Side-chain swaps in a minibinder against an Aha1-like domain

The target is an Activator of Hsp90 ATPase homologue 1/2-like C-terminal domain-containing protein from the Terrabacteria group: MGGRAGPRAALSRGWPGTAPLANPPYDPRVGEPDGAPDLELTRVMAAPAAAIWAAWLDPSAVAAWWGPDGFTSTVRLLELRDGGRFEVVMHSPDGTDYENLYLFDEVRPTRGLTYVHQGSEEWGLGPSRTVVLLDEDEALPRRTRVTMRTSYASDEDRRRHLEDFHAADGARQLLERLERVATSGRRAR

The starting minibinder has 65 residues: MKIEFYRDPYDPNIFVLDVDDGERIQRVFYFLEEDSVEVIGFNLDEELDDVIEFVAEKLLELIRQ

Folding the sequences together gives this model.
Amino acid sequence: MGGRAGPRAALSRGWPGTAPLANPPYDPRVGEPDGAPDLELTRVMAAPAAAIWAAWLDPSAVAAWWGPDGFTSTVRLLELRDGGRFEVVMHSPDGTDYENLYLFDEVRPTRGLTYVHQGSEEWGLGPSRTVVLLDEDEALPRRTRVTMRTSYASDEDRRRHLEDFHAADGARQLLERLERVATSGRRAR
Amino acid sequence: MKIEFYRDPYDPNIFVLDVDDGERIQRVFYFLEEDSVEVIGFNLDEELDDVIEFVAEKLLELIRQ
């Protein structure tokens, strides 16, 4: 049930319908959500940014790291570009399938991306916006700081994601899985 | 076995080598930079090393022209 239009109409920040935010230039400081994010994780991965980016580019790789521990994923569509669609079904260990649609806002190869989860009426979830930043350390090549920041459309959406769906643990597990895939990548010179 | 080599449709600085042996597709990504080519792939058979290096060398030659 889409009961968000009522008293919440003034809180459209970060929702897919906030058209005034269309396609600003990608800059980690400019592209961040308004104010402090609801969820932020940082992980220094033992992989170069190119390997992490390749793990986003390859749908079979994405299927291996997308989701919390115990889930498998089926990538239906991955258009890794500004305005592209990302359609993925997450299969829980109890047999429940979660269909997800994300729209990429900004995609900057090897530097980062922003996507908006479109929510789910079936699961009572509002939309959320996630910024992923990749910062390669000039002093320590082959190490990349990955920062993941998520903002939810309302306090209720925040509560449901963090408390009912364990979004913080899921995001941490997803980043750990991403690192495992990215470090398994083979490089040739 | 089918082999395809193509430029990424969304990023002109990325080339992709797909090797489809009928059981799985092995993908190699070539990231073109100013004076180097970064080569990344996952779960690649070692039998592909020579082809992978050959493609990388050719892309590097093109960058340096």

The site centers on a helical, alanine-rich stretch of the target: Ala50, Ala51, Trp53, Ala54, Ala55 and Leu57. Around it lie Asp58, the loop residues Arg81, Pro109, Thr110 and Arg142, and an arginine-rich tail running from Gly185 to Arg189. The binder meets this surface mainly with its strands and loops.

All structures and binding effects here are computational estimates that experiments would have to confirm. Each step makes one swap in the parent, meaning the best design so far.

Step 1 changes Phe29 to Pro in the binder's third strand, where the ring rests against the target's Ala54, Leu57 and Asp58. The swap is predicted to be harmless, but with no real gain the parent stays. Proline keeps only the Leu57 contact, and the binder shifts. Its Tyr10 reaches target Asp82, its Asp11 hydrogen bonds to target Asn23, and its Arg27 hydrogen bonds to the backbone of target Leu57. These additions may offset the missing ring.

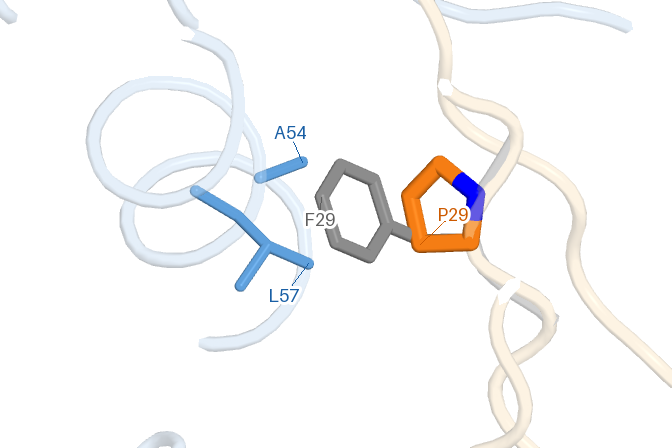
Phe29 to Pro, with the old side chain in gray, the new one in orange, and target Ala54 and Leu57 in blue. The close-ups each come from a single predicted structure, whose polar contacts are dashed; the description keeps to bonds found in a majority of the models.

Step 2 takes Asp45 to Gln, at a binder loop position that only grazes target Arg186. Computed binding goes down sharply, and the swap is dropped. The variant has no reliable placement on the target. One possibility is that the negative charge helps attract the arginine-rich tail even without close contact.

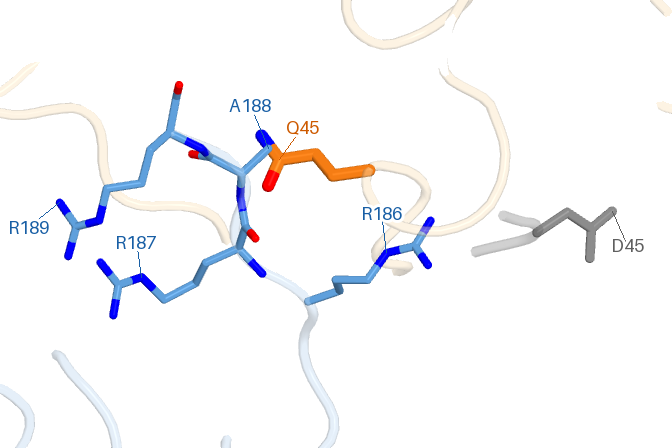
Asp45 to Gln beside the target's tail, Arg186 through Arg189.

In step 3 the swap is Ile14 to Trp, in the second strand, where isoleucine makes only faint contact with target Trp53. This variant is predicted to bind more weakly and is set aside. Tryptophan does reach the target's Ala50, Trp53, Ala54 and Leu57, but the binder moves, and its Phe31 loses target Ala54 and Thr110. The big ring seems to win its contacts at a neighbor's expense.

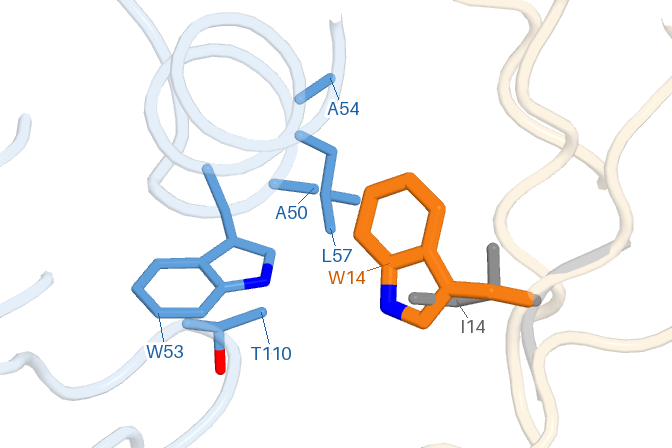
Ile14 to Trp, shown with target Ala50, Trp53, Ala54, Leu57 and Thr110.

Step 4 changes Glu38 to Val in the fourth strand. The glutamate forms salt bridges with the target's Arg142 and Arg187. Replacing it is predicted to be very harmful, so Glu38 stays. No dependable complex emerges for the variant. Valine generally suits a strand, but it cannot pair with arginine, which is the likely problem.

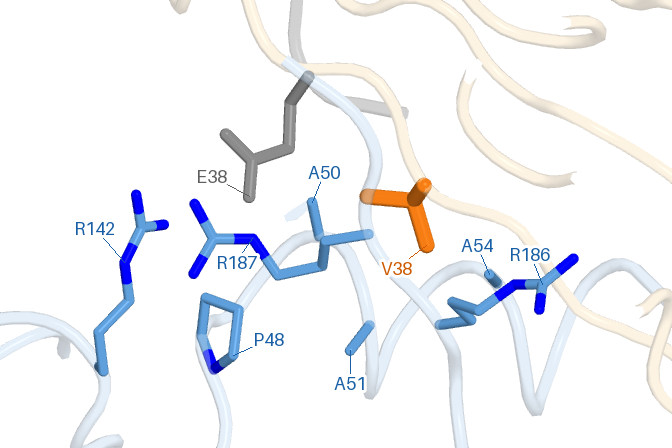
Glu38 to Val among target residues including Ala50, Arg142 and Arg187.

Step 5 tries Phe31 to Leu. This third-strand ring sits against the target's Ala50, Trp53, Ala54 and Thr110. The variant is predicted to bind far more weakly and is discarded. Its position on the target is uncertain. Alanines leave a shallow surface that a broad, flat ring can cover, and the smaller, branched leucine probably cannot do the same job.

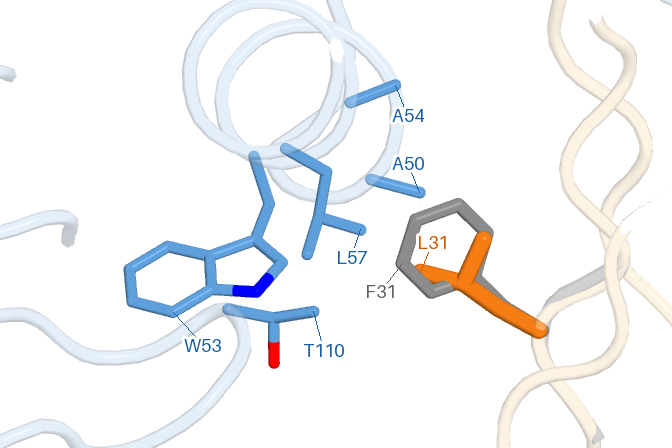
Phe31 to Leu facing target Ala50, Trp53, Ala54, Leu57 and Thr110.

Step 6 swaps Ile40 to Arg in the fourth strand, where isoleucine lies against target Ala50, Ala51, Ala54 and Arg187. The change is predicted to impair binding, and the parent is retained. With no trustworthy bound structure to inspect, the likely explanation is that arginine gives up compact nonpolar packing and brings positive charge toward an already positive region.

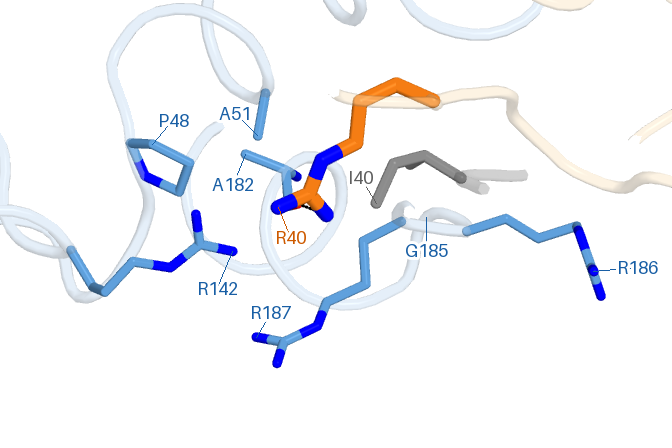
Ile40 to Arg, with nearby target residues including Ala51, Arg142, Arg186 and Arg187.

Step 7 is Phe31 to Tyr, adding a hydroxyl to the ring that covers target Ala50, Trp53, Ala54 and Thr110. Computed binding falls steeply, so phenylalanine remains. The variant finds no convincing way to dock. Being aromatic is apparently not enough here, perhaps because the hydroxyl lacks room or would be buried without a hydrogen-bond partner.

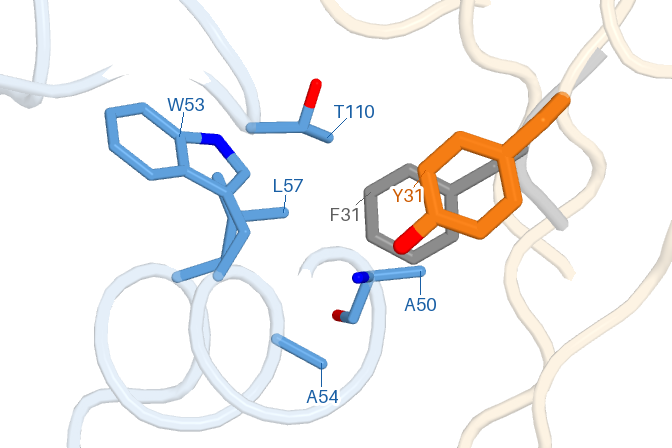
Phe31 to Tyr alongside target Ala50, Trp53, Ala54, Leu57 and Thr110.

Step 8 makes the same chemical change in a binder loop, Phe42 to Tyr. The original ring nestles among the target's Ala54, Ala55, Ala61, Val181 and Gly185. This swap is predicted to be harmful and is not kept. The bound arrangement is again unresolved, though such nonpolar surroundings would plausibly disfavor a polar tip on the ring.

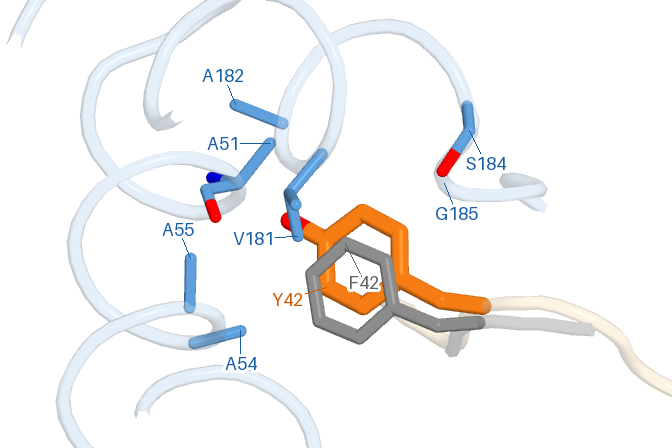
Phe42 to Tyr, with target residues including Ala54, Ala55, Val181 and Gly185.

Step 9 changes Leu44 to Val, at a loop position that just brushes target Arg186. The variant is predicted to bind more tightly and becomes the parent. Position 44 now makes a backbone hydrogen bond to Arg186. Since valine's side chain cannot hydrogen bond, its effect is probably indirect, letting the loop settle better against the target's tail.

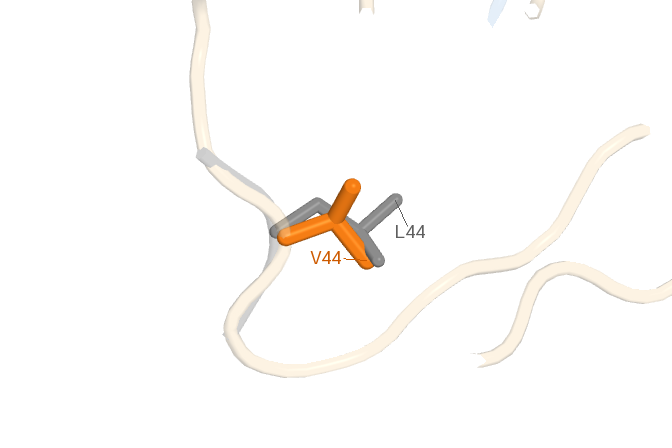
Leu44 to Val, with no target residue near enough to draw.

Step 10 lengthens a second-strand side chain, Asp18 to Glu. The aspartate has no consistent contact with the target. Computed binding goes up substantially, and Glu18 joins Val44 in the parent. The glutamate has no lasting target contact either, but binder Arg27 now rests on target Asp58 and Pro59. Binder Glu38 also regains the salt bridge to target Arg187 seen in the starting design. Glu18 may help position neighboring side chains, though its own contacts do not explain the gain.

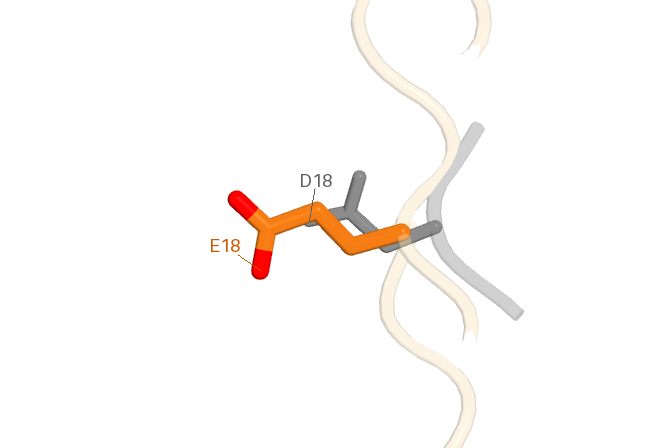
Asp18 to Glu on the binder, with no target residue in drawing range.

Step 11 trims Asp11 to Ala in a binder loop that leans on target Pro109. This is predicted to be helpful, and Ala11 is carried forward too. Alanine keeps the Pro109 contact, while salt bridges disappear between binder Glu38 and target Arg187 and between binder Glu57 and target Arg189. A small methyl group probably suits the proline ring better than a carboxylate, which prefers to stay in water.

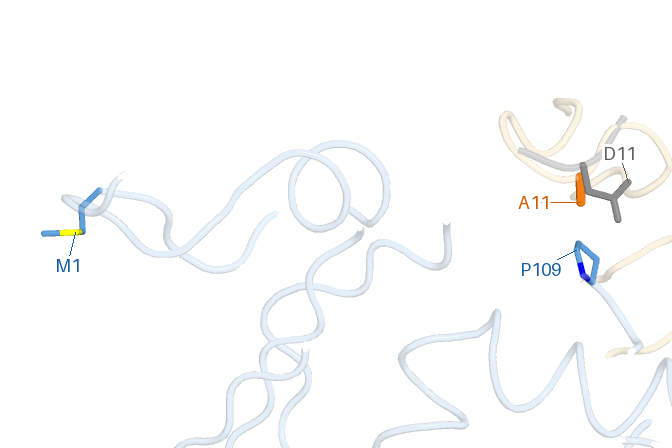
Asp11 to Ala near target Met1 and Pro109.

Step 12 swaps Phe42 to Asp. In the current parent, the ring touches target Ala54, Ala55, Ala61, Val181, Ala182 and Gly185. The swap is predicted to impair binding severely and is rejected. Aspartate loses that packing and sits close to the like charge of target Asp58. The backbone hydrogen bond between binder Gly41 and target Arg186 goes as well. Together with the tyrosine result, this suggests that the pocket favors a large, wholly nonpolar group.

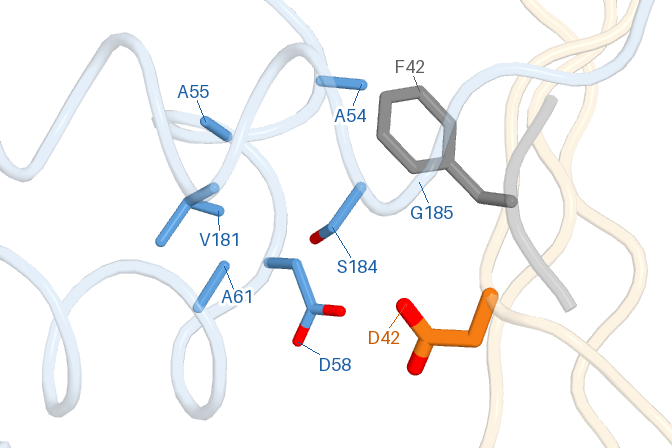
Phe42 to Asp amid target residues including Ala54, Ala55, Asp58, Ala61 and Val181.

Step 13 changes Glu53 to Ile in the binder's helix, where the glutamate makes no stable target contact. Computed binding is essentially unchanged, and the parent stays. Isoleucine does not engage the target either, although the binder shifts and its Ser36 gains a hydrogen bond to target Arg189. This helix position seems to matter little to the interface.

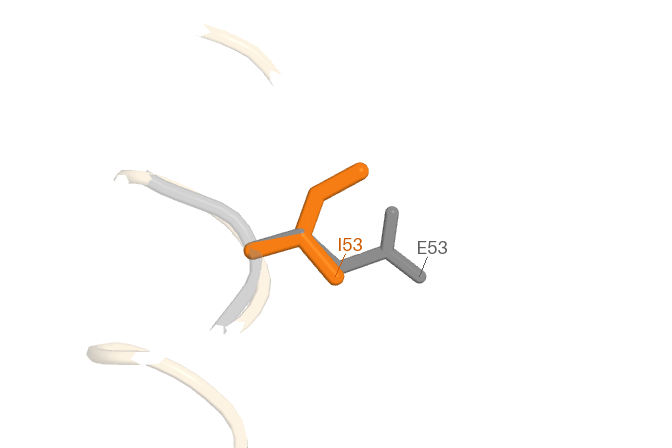
Glu53 to Ile, with no target residue close enough to appear.

Step 14 takes Tyr10 to Phe. This loop tyrosine both lies against target Arg81 and hydrogen bonds to it. Removing the hydroxyl is predicted to be harmless, though it offers no advantage, so Tyr10 is retained. Phenylalanine keeps the packing without the hydrogen bond, suggesting that the ring supplies most of what this position contributes.

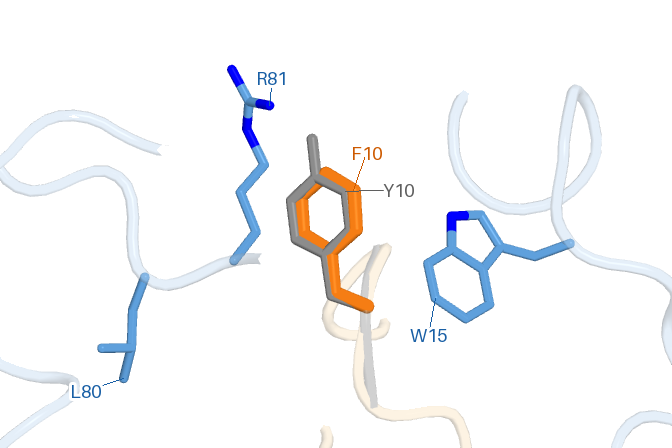
Tyr10 to Phe, shown with target Trp15, Leu80 and Arg81.

Step 15 is Phe31 to Met, replacing the ring that spans target Ala50, Trp53, Ala54 and Thr110. The variant is predicted to bind much more weakly and is dropped. Methionine still touches Ala50 and Ala54 but misses Trp53 and Thr110. Read alongside leucine and tyrosine, this points to a need for both the shape and the nonpolar character of phenylalanine.

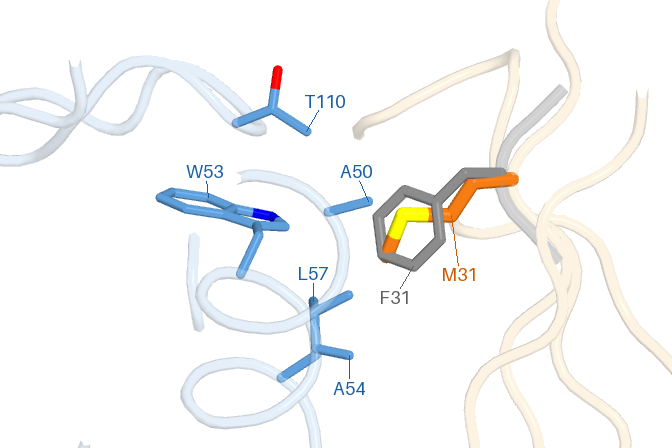
Phe31 to Met opposite target Ala50, Trp53, Ala54, Leu57 and Thr110.

Step 16 changes Ala11 to Ile, where the alanine meets target Pro109. Computed binding goes down by a large margin, so Ala11 stays. Isoleucine also touches Pro109, and the contacts alone do not explain the loss. Since alanine outperforms both aspartate and isoleucine, the loop may need a residue that is small as well as uncharged.

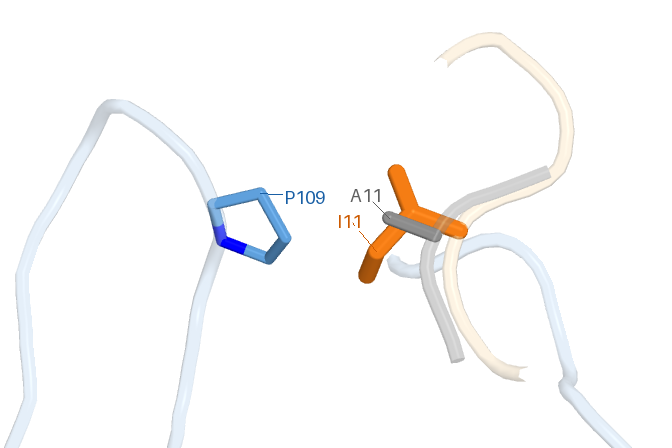
Ala11 to Ile next to target Pro109.

The best design combines Leu44 to Val, Asp18 to Glu and Asp11 to Ala. It is predicted to bind far more tightly than the start, with a confidently modelled interface. Its sequence is: MKIEFYRDPYAPNIFVLEVDDGERIQRVFYFLEEDSVEVIGFNVDEELDDVIEFVAEKLLELIRQ

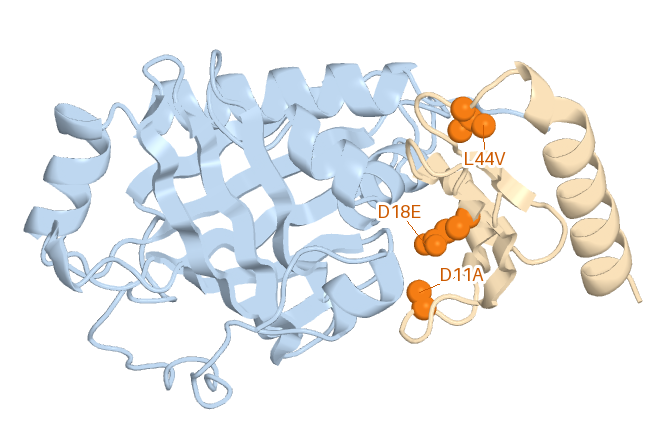
The whole final complex, with the target in pale blue, the binder in pale orange, and the changed side chains Ala11, Glu18 and Val44 as orange spheres.

For this target, the predictions favor a closely fitted nonpolar face over the alanine-rich helix, built from the binder's Phe31, Ile40 and Phe42. Binder Ile14 and Phe29 extend that face toward target Leu57, with position 29 appearing more forgiving. At the edge, they favor a small, uncharged residue at binder position 11 against target Pro109, and accept either Tyr or Phe at position 10 against target Arg81.

Around that core, the favored design matches the target's charges, pairing binder Glu38 with target Arg142, binder Asp49 with target Arg186, and binder Arg27 with target Asp58. The binder's Gly41 and Val44 hold Arg186 through backbone hydrogen bonds, and its Asp45 and Glu18 are preferred despite little or no direct contact. The predictions argue against removing the binder's negative charge at 38 or 45, putting polar or charged groups at 31, 40 or 42, trading the Phe31 ring for a flexible chain, or adding bulk at 11 or 14.